# Sequential substitution of a minibinder against a Muribaculaceae glycosyltransferase

The target was a glycosyltransferase from Muribaculaceae, and the chosen site posed a mixed chemical problem. Greasy and aromatic side chains (Trp157, Leu158, Leu161, Leu220, Phe221) lay close to a strongly basic region (Arg102, Arg106, Arg118, Lys120, Arg154) and a run of histidines (His97 to His99). A binder therefore had to bury nonpolar surface while offering acidic or hydrogen-bonding groups to the basic parts. The starting minibinder approached this with an acidic N-terminal tail and three helices. All structures and binding effects described here were computed, not measured.

Target sequence: MTTAIIITTYNAPRDLQLILRSVAAQSLRPDEIIIADDGSRDETRQMIESFRPTFGERLKHIWQPDDGFQLSRIRNKAIAAATSDYIIMVDGDVILHHHFVRDHARFARRGTFVAGMRSKLAPIVSQKIRSGKYSGHLAWWSTPMEGLRIYTIRAPWLSSLLRNHHKGSVRQLIGCNMAFWREDALKVNGYDESFTTWGEEDREFAARLYNIGLKRRNMLFAGLQYHLYHKTRRDEGSIEGNGKRLRYTIASGRTRCADGIVKE

Starting binder sequence: DDDDDDDELELLLQVVEALSKLKEKYEGENLSLEDFVEKVVERIKKEAEENGDSEEELYQQLLVFAILLKALQ

Structure prediction before any mutation:
């Protein structure tokens, strides 16, 4: 089984540098490292290319012109560019546990897709990491966190005991730690590119994976990532509209979106 | 923030499900508590070795098991 990690980014070269360092430190190397870049300036390209000696031909930079929030579009371009069997989708503002790729690869199962978790780092820890002043390692027992500390516990033996979720459960799906077979993403035509504002695009994608008969596997206690602090975005109007799209997909049982990887 | 979902209830339900599976395995095998503990510890050690886990990572996993075992009593 070959693996591609897809990392989304937009004009955050320092955060991208941090996650790429954590990719370089993985106990299991991904076969492809694809940067899904939603229109960053040239500084980001230069940062990505600085990792070329480390990653070689495995490193792919997929860039599109800045046309506002086009997360679904750039994710679809990255999925289309991937040649690996299995896709691990993450945001560019996380640091990966050194077993992150291995945990995902061992958790992979045909007929399923994976929803992982994330730990939220405290603002002061995030600031120190970004400024290069953090000297500790990330540990479940000592690192200041903003969110629940239980998300920092790694126990793969426990993770394997969890059952698949049944069709229709999109709760607690985090698009920044999600994994699926590339073949299944193609069956549903990827993300729906009509989502042009933040929210629900990941849940709508999952709903279509359910609609082709997949089950969700929640990966707790494995596949850990540490989310760097940033200000929360909110847009109540766009969330309601995107929520209507999601509810339609669940109710109708549709499997493919018209505006996806292939324009239908 | 990209964190859409921090629902403690769903996390609790998943932990309860994992504990129930562990208990079902114990009851279905009709093992003494000591034999059950030994089997789970061996599984944890085997998986940690296969994953390339450090000694600290193994210790953390054994600690998690100890906490869960206490909760089941």
């Amino acid at each position: 089984m070959t693996t591609a990690i897809i990392i989304t980014t937009y004009n955050a070269p320092r955060d991208l540098q941090l996650i790429l360092r954590s990719v370089a430190a993985q106990s299991l190397r991904p076969d492809e490292i694809i940067i899904a870049d939603d229109g960053s300036r040239d500084e980001t390209r230069q940062m990505i290319e600085s990792f070329r000696p480390t990653f070689g031909e495995r490193l792919k930079h997929i860039w599109q012109p800045d046309d506002g929030f086009q997360l679904s579009r750039i994710r679809n371009k990255a999925i289309a560019a991937a040649t690996s069997d299995y896709i691990i989708m993450v945001d560019g503002d996380v640091i990966l546990h050194h077993h992150f790729v291995r945990d995902h690869a061992r958790f992979a199962r045909r007929g399923t897709f994976v929803a992982g978790m994330r730990s939220k780092l405290a603002p002061i820890v995030s600031q120190k990491i970004r400024s290069g002043k953090y000297s500790g390692h990330l540990a479940w027992w000592s690192t200041p966190m903003e969110g629940l500390r239980i998300y920092t516990i790694r126990a793969p033996w426990l993770s394997s005991l969890l059952r698949n979720h049944h069709k229709g459960s999109v709760r607690q799906l985090i698009g920044c730690n999600m994994a699926f077979w590339r073949e299944d993403a193609l069956k549903v035509n990827g993300y729906d590119e009509s989502f042009t504002t933040w929210g629900e695009e990941d849940r709508e994608f999952a709903a279509r994976l359910y609609n082709i008969g997949l089950k969700r596997r929640n990966m707790l206690f494995a596949g850990l990532q540490y989310h760097l602090y940033h200000k929360t975005r909110r847009d109540e109007g766009s969330i309601e509209g995107n929520g209507k799209r999601l509810r339609y997909t669940i109710a109708s049982g549709r499997t493919r979106c018209a505006d996806g990887i292939v324009k239908e | 923030d990209d964190d859409d979902d921090d629902d403690e209830l769903e996390l609790l339900l998943q932990v309860v499900e994992a504990l129930s599976k562990l208990k079902e395995k114990y009851e279905g095998e009709n093992l003494s508590l000591e034999d059950f503990v030994e089997k789970v510890v061996e599984r944890i050690k085997k998986e940690a070795e296969e994953n390339g886990d450090s000694e600290e990572e193994l210790y953390q996993q054994l600690l998690v098991f100890a906490i869960l075992l206490k909760a089941l009593q």

The binder had 73 residues, so every residue numbered 97 or above belonged to the target. Each mutant was compared with the incumbent, the best design up to that point.

1. The first mutant carried D4N in the N-terminal tail and E24D in helix 1. Neither Asp4 nor Glu24 had a steady contact with the target. Predicted binding was essentially unchanged, and the starting design remained the incumbent. Asn4 only grazed the target's Lys120 and Leu148, and Asp24 stayed clear of the target. With no established contact to lose at either position, a small effect was perhaps to be expected.

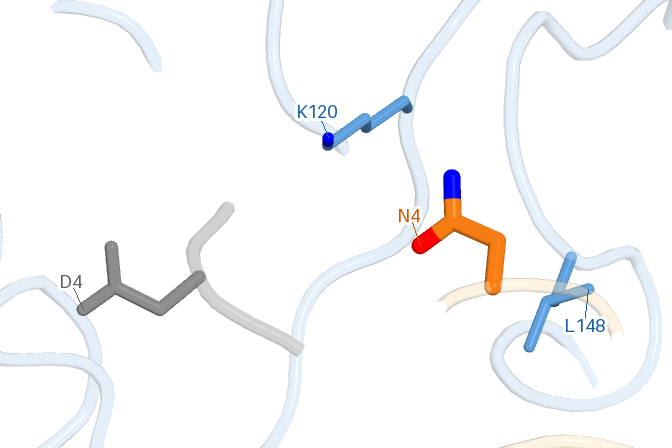
Close-up of D4N near target residues Lys120 and Leu148, with the old side chain in gray, the new one in orange, the target's residues in blue, and the old binder laid onto the new pose. Dashes in these pictures mark polar contacts in a single prediction; the text goes by what most predictions agree on, which may be fewer bonds.

2. The next mutant combined D4V with Q61W. Asp4 had no steady contact, whereas Gln61, in helix 3, packed against the target's Ala155 and Trp157. The mutant scored far below the incumbent and was not carried forward. Its complex was not modelled reliably enough for new contacts to be read. Tryptophan is much bulkier than glutamine and may not have fitted at position 61, but the effect of D4V could not be separated from it.

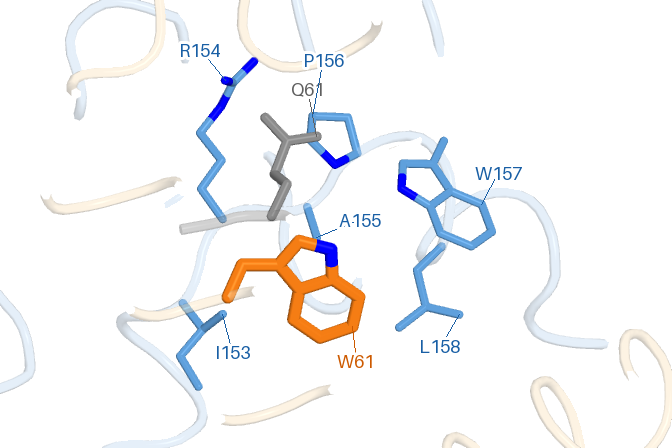
Close-up of Q61W, with target residues including Ala155, Trp157 and Leu158.

3. This mutant paired D6F in the tail with Q14M in helix 1. Asp6 made only slight contact with the target's Gln172, and Gln14 lay against Leu220. The pair was predicted to bind better and became the incumbent. Phe6 packed against Met117, Gln172, Asn218 and Leu220, and its backbone hydrogen-bonded to Tyr151; Met14 kept the Leu220 contact. Nearby, Asp4 and Asp5 formed salt bridges with the target's Arg203 and Lys120. The gain plausibly reflected nonpolar surface buried by the phenylalanine, although the two substitutions were not tested apart.

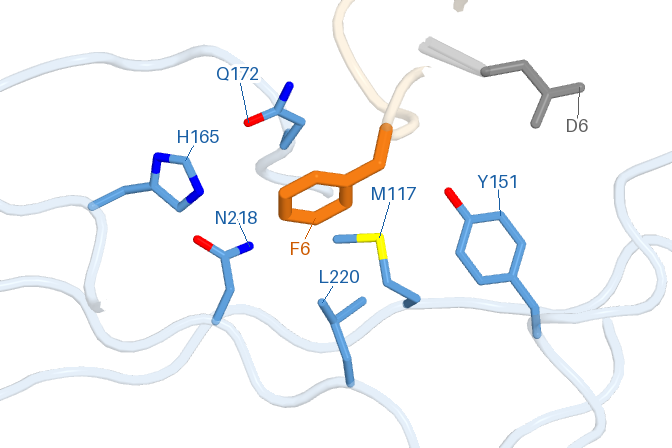
Close-up of D6F, with target residues including Met117, Tyr151, Gln172 and Leu220, and the old binder laid onto the new pose.

4. V15S was then made alone in helix 1, where Val15 packed against the target's Leu158 and Phe221. The predicted effect was positive, and Ser15 entered the incumbent. The serine retained Leu158 but lost Phe221. Elsewhere, Asp1 gained a salt bridge with Arg234 and Glu8 packed against Ile150, while Ala18, Leu19 and Glu47 each lost a contact. This mixed exchange did not clearly explain the gain.

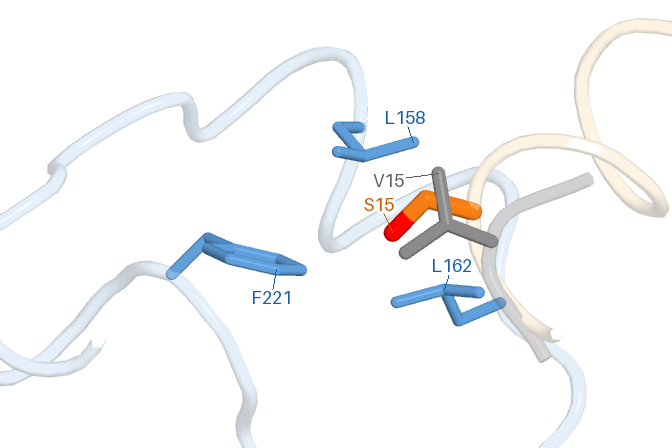
Close-up of V15S, with target residues Leu158, Leu162 and Phe221.

5. F6Y tested a hydroxyl group on the tail's aromatic ring. Phe6 packed against the target's Gln172, Asn218 and Leu220, with a backbone hydrogen bond to Tyr151. The mutant scored level with the incumbent, which was retained. Tyr6 kept the backbone bond and most of the packing, and added a hydrogen bond to Asn218. That bond may have been offset by the cost of burying a polar hydroxyl.

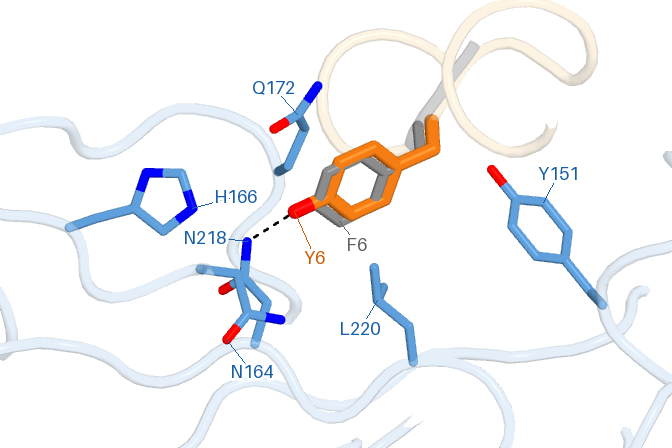
Close-up of F6Y, with target residues including Tyr151, Gln172, Asn218 and Leu220.

6. In helix 3, E57R replaced an acid with a base. Glu57 had hydrogen-bonded to the target's His98 and His99. A large predicted loss followed, and the incumbent stood. Arg57 gave up both histidines and lay against Arg154 instead. Since this was a single substitution, the loss could be assigned to it, and repulsion between the two positive charges was a likely contributor.

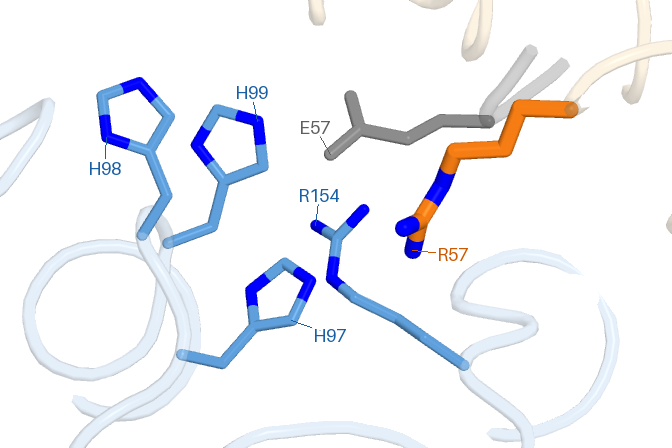
Close-up of E57R, with target residues His97, His98, His99 and Arg154.

7. Another mutant joined F6S to D53E. Phe6 had its packing and backbone bond in the tail region, while Asp53, in a loop, hydrogen-bonded to the target's His99 and formed a salt bridge with Arg154. Predicted binding was greatly reduced, and neither substitution was kept. Ser6 had no steady contact; Glu53 kept the salt bridge and packed against His99 but lost the hydrogen bond. The small, polar serine could not replace the buried ring, which probably mattered, though D53E may have shared in the loss.

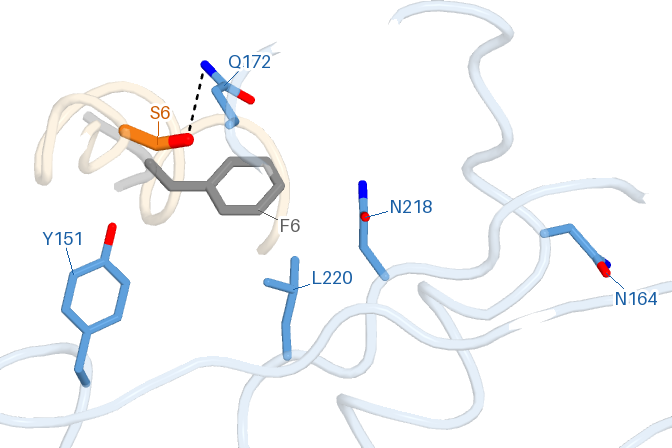
Close-up of F6S, with target residues including Tyr151, Gln172, Asn218 and Leu220.

8. D2N removed one negative charge from the tail, at a residue without a steady target contact. Predicted binding was unchanged, and the incumbent kept Asp2. Asn2 also found no steady contact, and Asp4 lost its packing against Leu173. A side chain that touched nothing before or after would be expected to matter little.

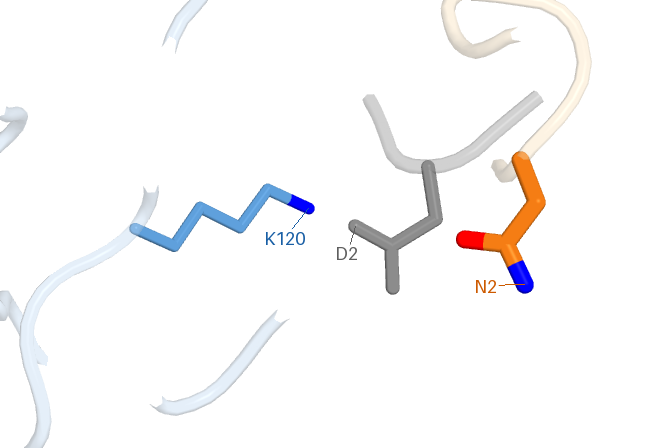
Close-up of D2N, with target residue Lys120.

9. Four substitutions were combined here: L11W, M14F and S15I in helix 1, and D53L in the loop. Leu11 packed against the target's Ile150, Tyr151 and Leu220; Met14 made light contact with Leu162, Asn164 and Leu220; Ser15 touched Leu158; and Asp53 engaged His99 and Arg154. The mutant scored far below the incumbent and was set aside. No dependable pose was available to show the new contacts. Three larger side chains along one helix may have been too bulky for this surface, but the loss of Asp53's charge was not tested separately.

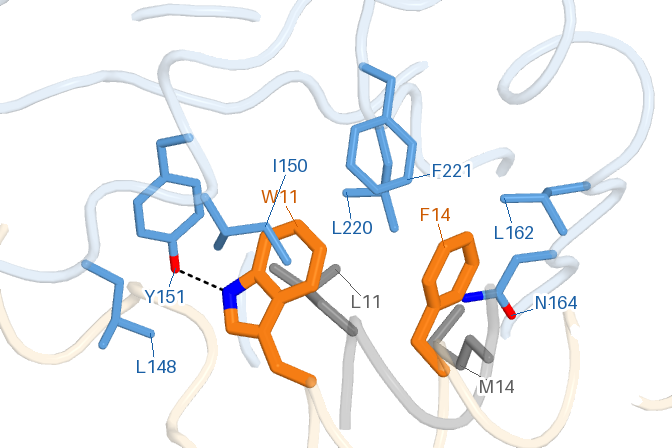
Close-up of L11W and M14F, with target residues including Ile150, Tyr151, Leu162 and Leu220.

10. This mutant changed the tail through D4N, D5G and D7S, and helix 2 through N51D. Asp4 packed against the target's Leu173 and Ile174 and paired with Arg203; Asp5 paired with Lys120 and packed against Tyr151; Asp7 had no steady contact; and the backbone of Asn51 hydrogen-bonded to Arg102. The set was predicted to bind better, and all four substitutions joined the incumbent. Asn4 now packed against Met117 and Tyr151, its side chain hydrogen-bonding to the backbone of Arg118. The backbone of Gly5 bonded to Arg171 and Gln172, while Ser7 remained without steady contact. Asp51 formed salt bridges with Arg102, Arg106 and Arg154. New negative charge among three arginines offered a plausible reason, but the tail changes could not be excluded.

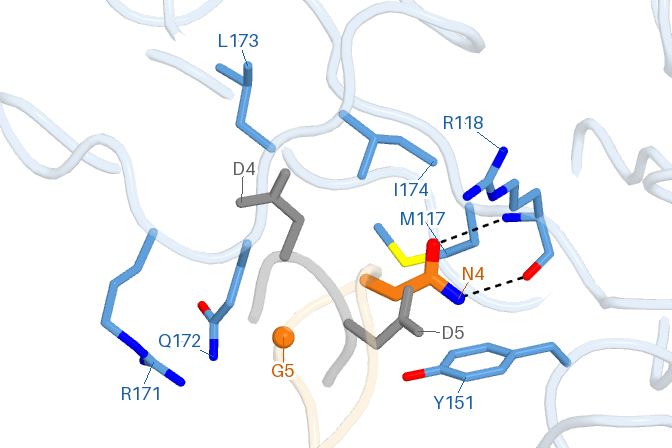
Close-up of D4N and D5G, with target residues including Met117, Arg118, Tyr151, Arg171 and Gln172.

11. N4H, F6M, E8Q and E50L were introduced together. Asn4 and Phe6 held the tail contacts already described, Glu8 lightly touched the target's Leu148 and Ile150, and Glu50 brushed Arg102. A large predicted loss resulted, and the incumbent was unchanged. The new pose was too uncertain to interpret. Replacing the aromatic ring at position 6 may have contributed, but nothing isolated it from the other three substitutions.

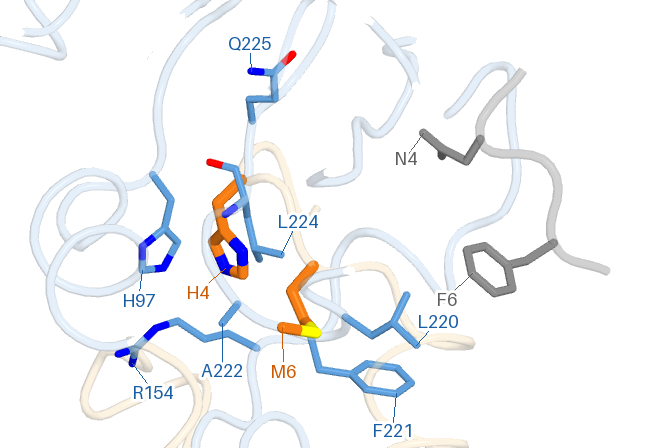
Close-up of F6M and N4H laid onto the earlier design's pose, with target residues including Arg154, Leu220 and Phe221.

12. Q60I was made alone in helix 3. Gln60 packed against the target's Trp140 and Ile153, and its side chain hydrogen-bonded to the backbone of Arg154. The mutant scored about level with the incumbent, which kept Gln60. Ile60 had no steady contact, Glu57 lost its bond to His98, and Gln61 gained packing against Ala155. The contacts did not explain why such losses cost so little.

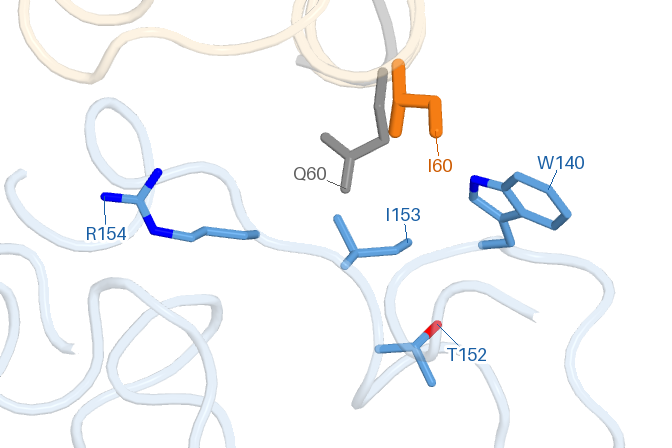
Close-up of Q60I, with target residues Trp140, Thr152, Ile153 and Arg154.

13. E47I and E50D in helix 2 were combined with D53E in the loop and L68S in helix 3. Glu47 lightly touched the target's Pro156 and Trp157, Glu50 brushed Arg102, Asp53 held His99 and Arg154, and Leu68 packed against Leu158. The predicted effect was strongly negative, and none was adopted. Ile47 packed more firmly against Pro156 and Trp157, and Asp50 still only brushed Arg102. Glu53 kept Arg154 but not His99, and Ser68 had no steady contact. Loss of nonpolar packing at Leu158 was one possible cause among several.

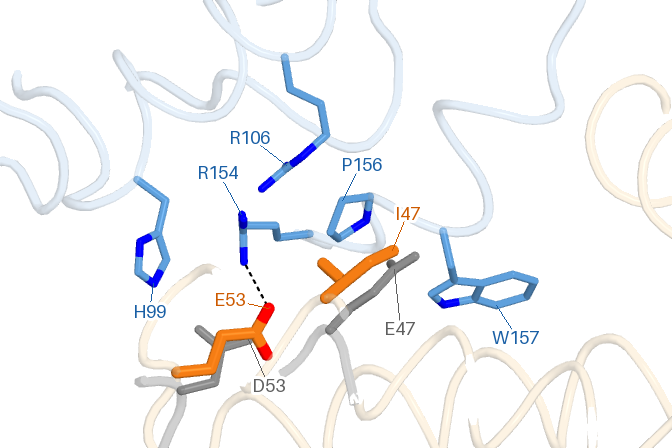
Close-up of E47I and D53E, with target residues including His99, Arg154, Pro156 and Trp157.

14. D2N was tried again in the altered tail, where Asp2 now hydrogen-bonded to and packed against the target's Tyr151. Predicted binding was once more unchanged, and Asp2 stayed. Asn2 lost both interactions, while Glu8 regained packing against Ile150. That replacement contact may have offset the loss.

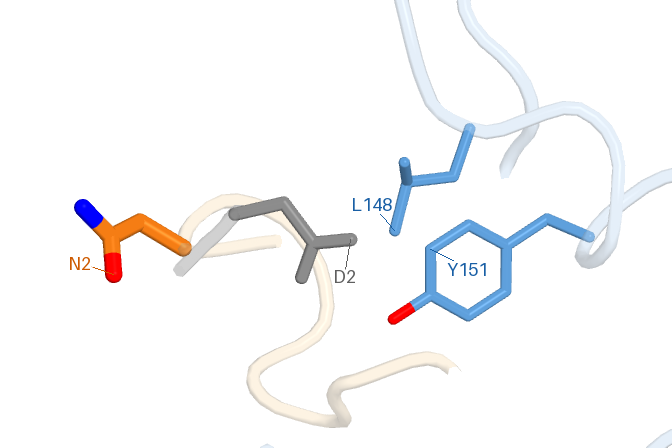
Close-up of D2N, with target residues Leu148 and Tyr151.

15. N4H, D35E, Q60A and F65L formed another combined mutant. Asn4 and Gln60 had the contacts given above, Asp35 had none that was steady, and Phe65 packed against the target's Trp157. The mutant was predicted to bind worse, and the incumbent was retained. His4 only grazed Ile174, Ala60 packed against Trp140 and Trp141, Glu35 remained without contact, and Leu65 still met Trp157. The loss of Asn4's polar and packing contacts may have contributed, but no single substitution could be blamed.

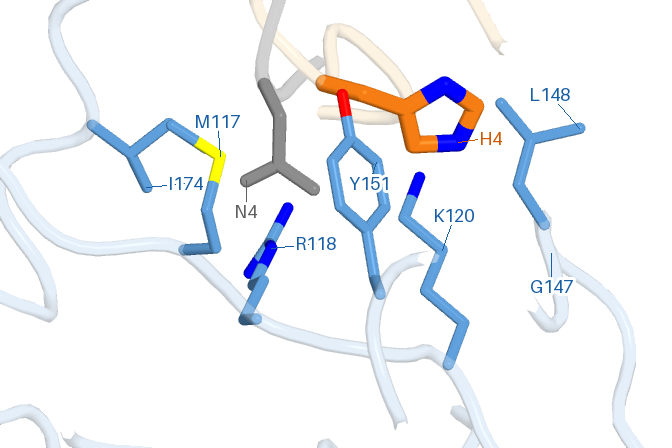
Close-up of N4H, with target residues including Met117, Arg118, Tyr151 and Ile174.

The best design was thus the incumbent established by mutant 10. It carried D4N, D5G, D6F, D7S, Q14M, V15S and N51D, and was predicted to bind far better than the starting design.

Best binder sequence: DDDNGFSELELLLMSVEALSKLKEKYEGENLSLEDFVEKVVERIKKEAEEDGDSEEELYQQLLVFAILLKALQ

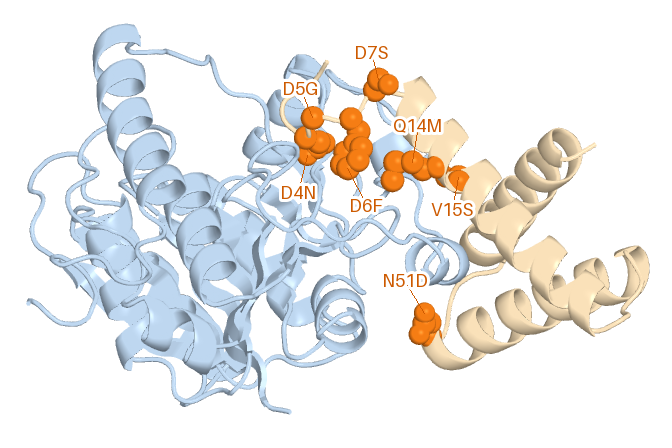
The whole final complex, with the target in pale blue, the binder in pale orange, and the side chains that differ from the start as orange spheres.

Taken together, the predictions favored a binder that matched each part of this surface with a different chemistry. In the tail, position 6 favored an aromatic residue beside Gln172, Asn218 and Leu220: phenylalanine and tyrosine scored alike, whereas serine and methionine appeared only in combined mutants with large predicted losses. Asn4 and Gly5 belonged to a favorable set, but their separate contributions remained unknown.

Around the target's histidines and arginines, the predictions favored acids. The clearest evidence was at position 57, where arginine alone caused a large predicted loss. Asp51 and Asp53 fitted the same pattern of charge, though both were changed only alongside other residues. Against Trp157 and Leu158, the best design used Ile44, Val64, Phe65 and Leu68; the predicted value of keeping the last two was suggested, not isolated.

Serine was favored over valine at position 15, without a clear explanation from the contacts. Positions 2 and 60 tolerated the single substitutions tested. The predictions advised against positive charge at position 57 and, more tentatively, against bulky replacements in helix 1 or at position 61, and against losing the acid at position 53.